# An antibody Fv against a HicB-like antitoxin

The starting design is an antibody Fv modelled against a bacterial protein containing a HicB-like antitoxin domain. All structures and binding effects described here are computed, not measured.

Target sequence: MLYPVHIEPGDATHAHGITVPDFPGCFSAADDWSEIPGKVQEVAEAHFADGEPMPGPSDLQRWVESRQYEGGFWLLVDIDRSRGSID

Starting design: VH: EVQLVQSGAEVKKPGASVKVSCKASGYTFTDYDMHWVRQAPGQGLEWIGGINPEHTMIYYRRKFQGRVTMTADTSTSTVYMELSSLRSEDTAVYYCARILILRRGDDDKDDYWGQGTLVTVSS VL: DVQVTQSPSSLSASVGDRVTITCRSSQSVNSGKGNNSLSWYLHKPGKAPQLLIYDISNRASGVPDRFSGSGSGTDFTLTISSLQPEDFATYYCLQIYGPILTFGQGTKVEIK

The two are predicted to dock like this:
């Protein structure tokens, strides 16, 4: 399922910051743009590793006006919910 | 030889939807993102969005968010762009493109563009 | 959103002239990791856009030496050292910033 994901772009000394707003407290980072889908999947699996059900995706419009996520970029990233059930 | 072949011209009424196809050949389809770019008469080039063919990541220009849907069919190596709630301002030539974005391990130093699809929105 | 502004919007020139087109972005090209680059395109009516310069200064395959790109930060330049008849076209810069692609508004180069 496609989830809204906020990216805070990094620089020479900082990784790209990754936030999944539908998963409160779920943060990740990537050094390369190409790593983002994999990092999102990994952090979602880790965040729900204790067997709590993954919430469904919200509409991106819910977040685009939020001052918490002012700046950066919004993506729609596929998260395979069947992989996130057990370690 | 890399080729991108688009579906034919479309004429639509305001409020309708259009779905343009782009069939890729001559490379590994799933290795590269596909982008859509349009040009309205008398206007510049305008990026619409991009899709990873495995649907792992999709990104739309904010202006089109909510009206555009991009999909890919890996079995036919085809990307689709659907634009809904059409207005006269959406009259344009629509291009699919594999745009050069430098990545590790990518030795191909060129772009590939479809031939363009004219979409006309008239009452 | 990233804003990209080209200057001039149009110009008239003769064969053999040196032509300079500038591109300014609201987002520095040198500021981050990942995809953050600037490219230049040539576009003629009825044809698909043609890549000229990628990553600021590298000529694409088959592009003549008269085309060169330069710049850093937010300010970039395409130079055509000696304009040829086939060079009358519209030119675009493109900034790639993460997944986001932003074209400048274009510069039309017309025959004087």
């Amino acid at each position: 399922m496609l989830y809204p994901v906020h990216i805070e772009p990094g620089d020479a000394t900082h990784a790209h910051g990754i936030t999944v707003p539908d998963f409160p407290g779920c943060f990740s980072a990537a050094d390369d743009w190409s790593e983002i889908p994999g990092k999102v999947q990994e952090v979602a699996e880790a965040h729900f590793a204790d067997g709590e059900p993954m919430p469904g995706p919200s509409d991106l419009q819910r977040w685009v006006e939020s001052r918490q996520y002012e700046g950066g970029f919004w993506l729609l990233v596929d998260i395979d919910r069947s992989r996130g059930s057990i370690d | 030889e890399v080729q991108l072949v688009q579906s034919g011209a479309e004429v639509k009424k305001p409020g309708a939807s259009v779905k343009v196809s782009c069939k890729a050949s001559g490379y590994t389809f799933t290795d590269y993102d596909m982008h859509w770019v349009r040009q309205a008469p008398g206007q510049g080039l305008e990026w619409i969005g991009g899709i990873n063919p495995e649907h792992t990541m999709i990104y739309y220009r904010r202006k089109f968010q909510g009206r555009v849907t991009m999909t890919a069919d890996t079995s036919t190596s085809t990307v689709y762009m659907e634009l809904s709630s059409l207005r006269s301002e959406d009259t344009a030539v629509y291009y699919c493109a594999r745009i050069l974005i430098l990545r590790r391990g990518d030795d191909d130093k060129d772009d590939y563009w479809g031939q363009g699809t004219l979409v006309t929105v008239s009452s | 959103d990233v804003q990209v502004t080209q200057s001039p919007s149009s110009l008239s020139a003769s064969v053999g002239d040196r032509v300079t087109i500038t591109c300014r972005s609201s987002q520095s090209v040198n500021s981050g990791k990942g995809n953050n680059s600037l490219s230049w395109y040539l576009h003629k009516p009825g044809k698909a856009p043609q890549l000229l310069i990628y990553d600021i200064s590298n000529r694409a395959s088959g592009v003549p030496d008269r085309f060169s790109g330069s710049g850093s930060g937010t300010d970039f330049t395409l130079t055509i050292s000696s304009l040829q008849p086939e060079d009358f076209a519209t030119y675009y810069c493109l900034q790639i910033y993460g997944p986001i692609l932003t074209f400048g508004q274009g510069t039309k180069v017309e025959i004087k």

H: and L: mark the binder's heavy and light chains, and unprefixed residues belong to the target. Numbering is sequential along each chain rather than by an antibody scheme.

CDR-H2 lies along a target strand, where H:Ile58 hydrogen-bonds backbone to backbone with Leu76 and rests against Leu2. H:Met57 meets Pro37 and Leu75, and H:Tyr59 also covers Leu75. From the framework, H:Tyr60 reaches Leu76 and H:Gln65 reaches Leu60. In CDR-L3, L:Tyr97 sits against Pro9, L:Pro99 against Trp33 and L:Ile100 against Phe73. This design is the first running best.

## The light-chain loops and the strand pairing

Round 1. If we make L:Gly32Met + L:Pro99Gln, do we lose affinity?

Result: Yes, predicted affinity falls. L:Gly32 has no stable partner, whereas the L:Pro99 ring lies against Trp33. A flexible, polar glutamine may suit that aromatic surface poorly, but the variant cannot be placed reliably, and either mutation could be responsible.

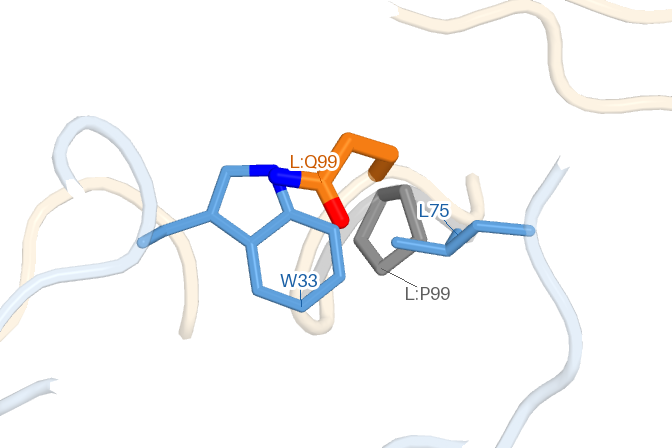
L:Pro99Gln overlaid on the earlier pose, with the old side chain gray, the new one orange, and target Trp33 and Leu75 blue. Here and below, any dashes link polar atoms that lie close in one sampled model; the text follows the consensus of the predictions, so the two can differ.

Round 2. If the running best acquires L:Gly34Ile, which way does binding move?

Result: Probably nowhere; the prediction stays flat. Glycine only grazes Trp33, while isoleucine lies against Pro9, His16 and Trp33. The added contact brings no evident benefit.

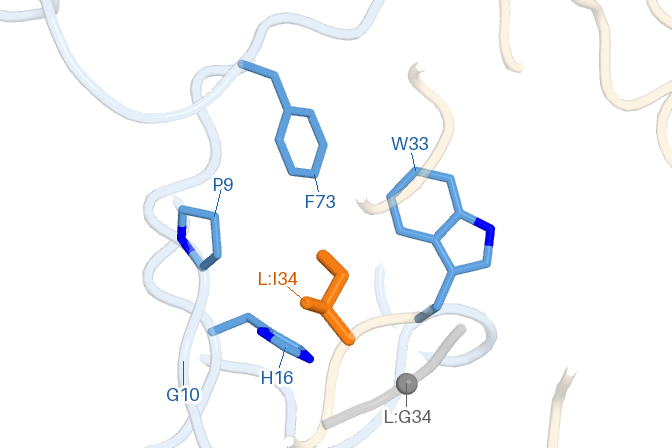
L:Gly34Ile with target Pro9, Gly10, His16, Trp33 and Phe73.

Round 3. Claim: L:Lys33Arg + L:Pro99Asn binds about as well as the running best. True or false?

Result: False; it is predicted to bind worse. L:Lys33 has no lasting contact and arginine keeps its charge, so removing proline from Trp33 is the likelier cause. No dependable pose is available to confirm this.

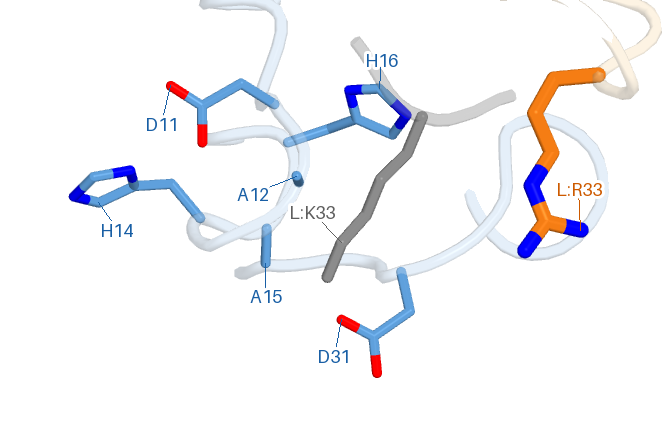
L:Lys33Arg overlaid on the earlier pose, near target Asp11, Ala12, His16 and Asp31.

Round 4. Does H:Ile58Gly cost affinity?

Result: Yes, computed affinity drops. Glycine removes the side chain that meets Leu2, and the binder's placement becomes uncertain. Its flexibility may also loosen the backbone pairing with Leu76.

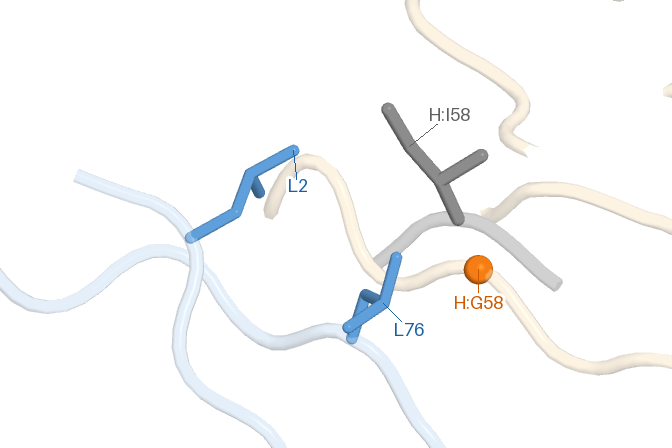
H:Ile58Gly with target Leu2 and Leu76.

Round 5. Suppose the running best gains L:Ser31Lys + L:Asn35Val. Where does binding go?

Result: It is expected to stay level. Lysine reaches Gly10 and Asp11, where serine has no regular partner, and valine brushes Trp33 just as asparagine does. A positive charge beside Asp11 looks attractive, but solvent exposure may blunt its value.

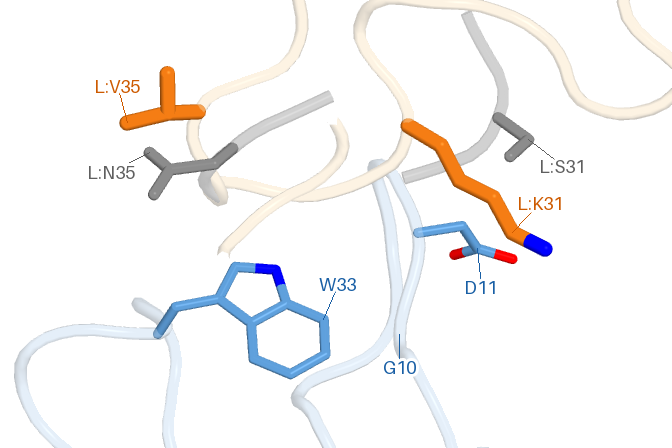
L:Ser31Lys + L:Asn35Val with target Gly10, Asp11 and Trp33.

Round 6. Claim: L:Ser31Lys alone roughly matches the running best. True or false?

Result: True, as modelled. This time lysine finds no consistent partner, which suggests that its contacts in round 5 are easily given up.

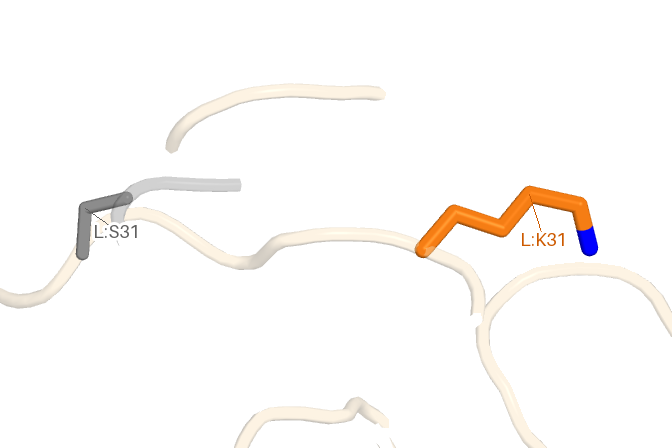
L:Ser31Lys, with the old binder overlaid on the new pose.

Round 7. If we make H:Thr56Asp + L:Ile100Thr, do we lose affinity?

Result: Yes, predicted affinity declines. H:Thr56 skims Leu76, Val77 and Asp78, so an aspartate there could repel Asp78. Threonine also offers Phe73 less hydrophobic surface than L:Ile100 does. The pose is uncertain, and the two effects cannot be separated.

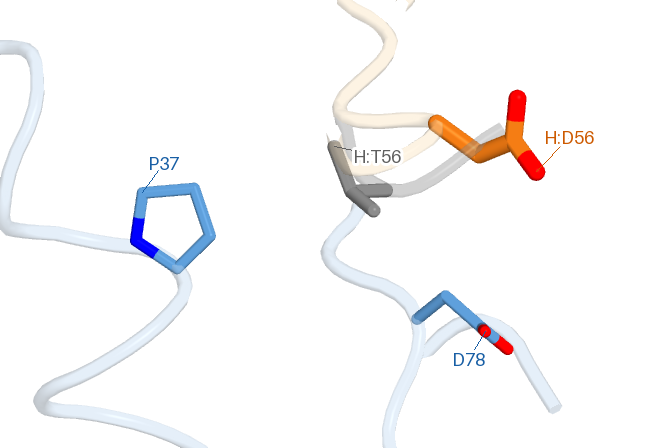
H:Thr56Asp with target Pro37 and Asp78.

## CDR-L1 and CDR-H3

Round 8. Which direction would binding take with L:Lys33Asn?

Result: Most likely neither; computed binding holds steady. Neither lysine nor asparagine engages the target persistently, so the charge appears dispensable in this design.

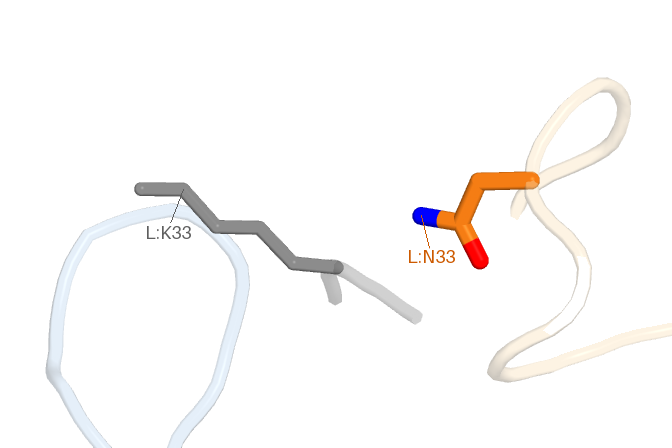
L:Lys33Asn, with the old binder superimposed on the new pose.

Round 9. Claim: H:Arg104His and the running best bind about equally. True or false?

Result: True, according to the prediction. This CDR-H3 position makes no sustained contact with either side chain, which probably explains its tolerance.

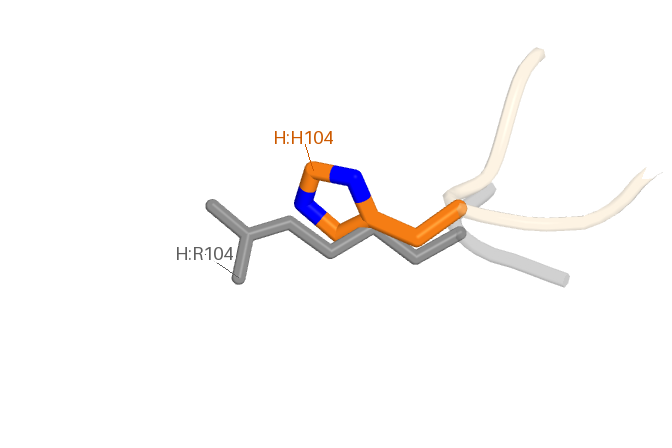
H:Arg104His, with the old binder placed on the new pose.

## CDR-H2, CDR-L1 and their neighbours

Round 10. Do we lose affinity with H:Ile58Tyr + L:Gly32Ala?

Result: No, modelled affinity is kept. Tyrosine preserves the Leu2 contact and the backbone bond while also leaning on Leu76, and alanine picks up Ala12. Together with round 4, this suggests that heavy position 58 needs hydrophobic bulk more than one exact shape. The starting design remains the running best.

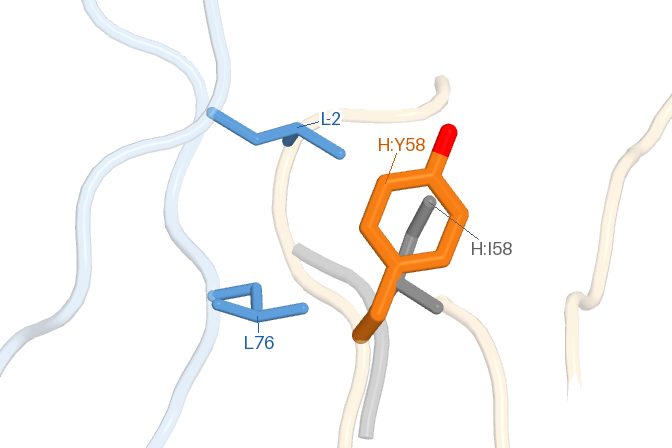
H:Ile58Tyr with target Leu2 and Leu76.

Round 11. If the running best acquires H:Thr56Arg + L:Gly34Asn, which way does binding move?

Result: Upward, the prediction says. Both original residues only graze the target. Arginine now lies against Asp78, plausibly helped by their opposite charges, while asparagine rests on His16 and hydrogen-bonds to it. Either could supply the gain, and both are carried forward.

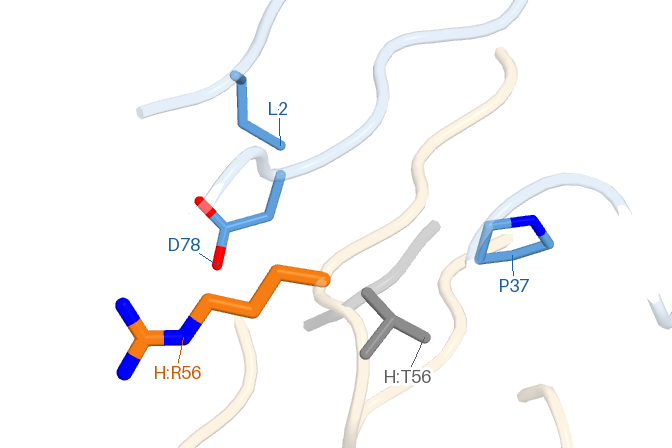
H:Thr56Arg with target Leu2, Pro37 and Asp78.

Round 12. Claim: adding H:Asn52Leu leaves binding about the same. True or false?

Result: False; the variant is predicted to bind better and becomes the running best. Asparagine has no stable contact, and leucine just brushes Pro37. A nonpolar side chain may suit that neighbourhood, but so light a touch hardly explains the gain.

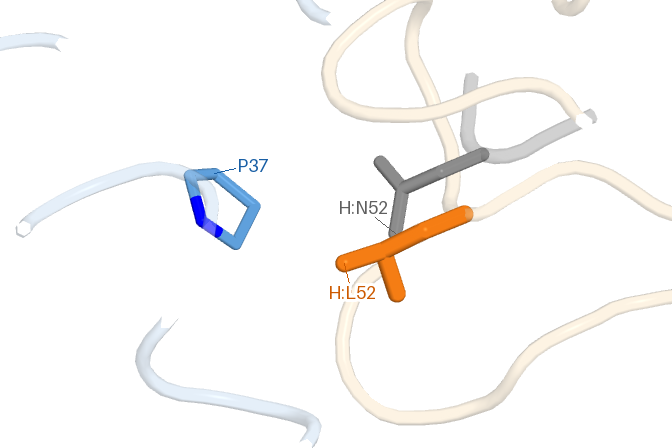
H:Asn52Leu with target Pro37.

Round 13. If we make the reversion L:Asn34Gly, do we lose affinity?

Result: No, expected affinity holds. The hydrogen bond and packing with His16 disappear without evident cost. This hints that H:Arg56 matters more in round 11, although the background now includes H:Leu52. The running best keeps L:Asn34.

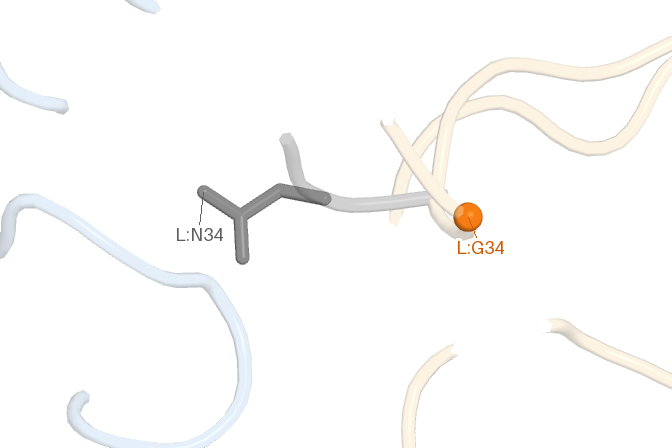
L:Asn34Gly, with the old binder overlaid on the new pose.

Round 14. Where would H:Asp33Phe + L:Asn34Arg send binding?

Result: Steeply downward, as computed. H:Asp33 lightly touches Trp33, and L:Asn34 bonds to His16. Both replacements are much larger and may crowd this region, but without a trustworthy pose neither can be singled out.

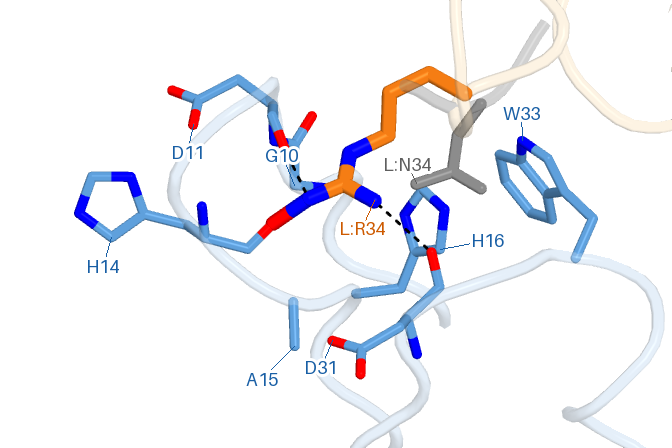
L:Asn34Arg with target residues including Gly10, Asp11, His16 and Trp33.

Round 15. Claim: H:Arg56Tyr + L:Lys33Tyr binds about as well as the running best. True or false?

Result: False; predicted binding is weaker. In the running best, H:Arg56 lies against Pro37 and pairs its backbone with that of Asp78, while L:Lys33 meets Ala12. H:Tyr56 contacts Asp78 without that bond, and L:Tyr33 has no regular partner. These losses, or the loss of positive charge, apparently outweigh a new contact between H:Met57 and Val77.

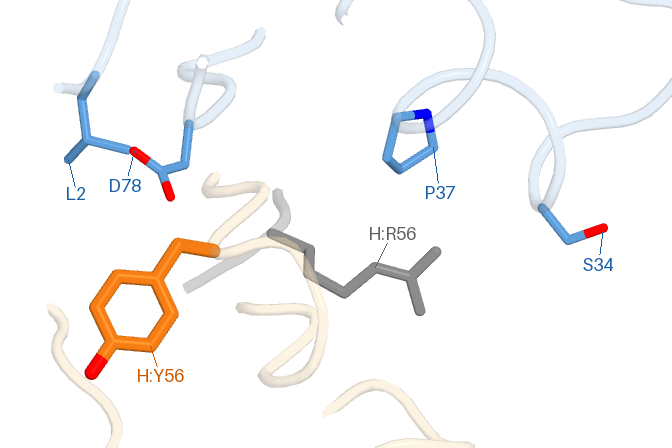
H:Arg56Tyr with target Leu2, Ser34, Pro37 and Asp78.

## CDR-L3 and its surroundings

Round 16. Does L:Asn30Asp + L:Leu101Gly cost affinity?

Result: No, predicted affinity rises sharply, and both mutations join the running best. Neither position holds a target contact before or after. Elsewhere, H:His55 gains a backbone-to-backbone bond with Asp78, and L:Asn34 gives up its packing against His16 while adding hydrogen bonds to Trp33 and the Gly10 backbone. The effect seems indirect, perhaps a resettling of the loops, and cannot be assigned to either mutation.

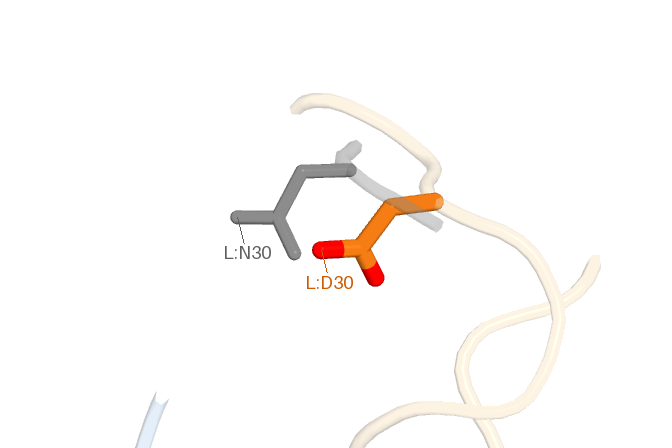
L:Asn30Asp, with no target residue near enough to show.

Round 17. If the running best acquires L:Pro99Met, which way does binding move?

Result: Downward, in the prediction. Proline now nestles against Trp33, Phe73 and Leu75, whereas methionine keeps only Trp33. The bond from H:His55 to Asp78 also goes. Hydrophobicity alone seems unable to replace the compact ring.

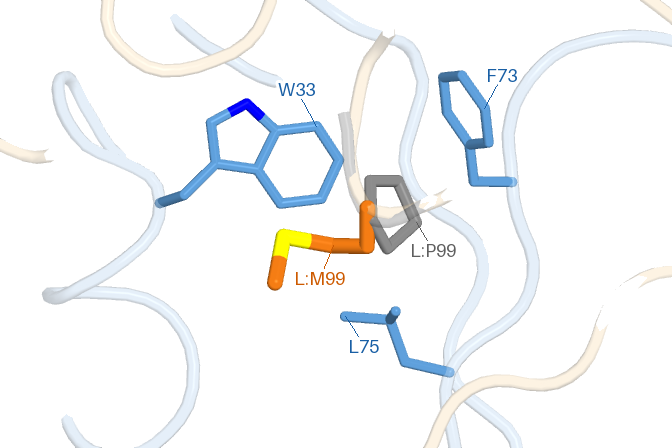
L:Pro99Met with target Trp33, Phe73 and Leu75.

Round 18. Claim: L:Pro99Ala and the running best bind about equally. True or false?

Result: False; the variant is expected to bind worse. Alanine retains Trp33 and Phe73 but misses Leu75. H:Asp33 gains a hydrogen bond to Trp33, and H:Met57 reaches Trp33 and Ile36, yet H:His55 loses its bond to Asp78 and L:Asn34 loses those to Gly10 and Trp33. Since both a longer and a smaller side chain fall short, proline's shape and rigidity probably help position the wider interface.

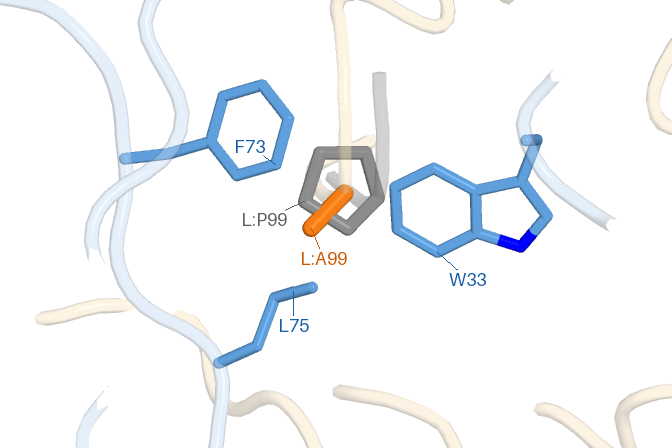
L:Pro99Ala with target Trp33, Phe73 and Leu75.

## The whole interface

The best design overall comes from round 16 and is predicted to bind far better than the start. It carries H:Asn52Leu + H:Thr56Arg + L:Asn30Asp + L:Gly34Asn + L:Leu101Gly.

Final design: VH: EVQLVQSGAEVKKPGASVKVSCKASGYTFTDYDMHWVRQAPGQGLEWIGGILPEHRMIYYRRKFQGRVTMTADTSTSTVYMELSSLRSEDTAVYYCARILILRRGDDDKDDYWGQGTLVTVSS VL: DVQVTQSPSSLSASVGDRVTITCRSSQSVDSGKNNNSLSWYLHKPGKAPQLLIYDISNRASGVPDRFSGSGSGTDFTLTISSLQPEDFATYYCLQIYGPIGTFGQGTKVEIK

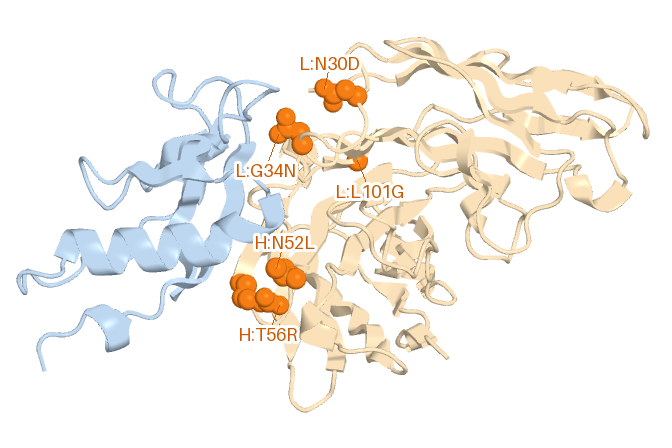
The whole complex, with the target pale blue, the binder pale orange and side chains that differ from the start as orange spheres.

The predictions favor a binder that pairs with the target's strand and covers the hydrophobic surface beside it. In CDR-H2, the backbones of H:His55 and H:Ile58 bond to Asp78 and Leu76, while H:Met57 and H:Tyr59 cover Leu75. Heavy position 58 suits a substantial hydrophobic side chain against Leu2, and heavy position 52 prefers leucine to asparagine. Near Pro37 and Asp78, variants with arginine at heavy position 56 fare better than those with aspartate or tyrosine, though each includes a second mutation.

In the light chain, the predictions favor L:Pro99 against Trp33, Phe73 and Leu75, with L:Tyr97 and L:Ile100 adding nonpolar surface at Phe73. L:Asp30 and L:Gly101 help as a pair, apparently indirectly. L:Asn34 supplies hydrogen bonds, although glycine serves about as well in an earlier background.

The modelled results argue against replacing L:Pro99, putting glycine at heavy position 58, or combining bulky residues at heavy position 33 and light position 34. Extra CDR-L1 contacts alone are no assurance of better predicted binding.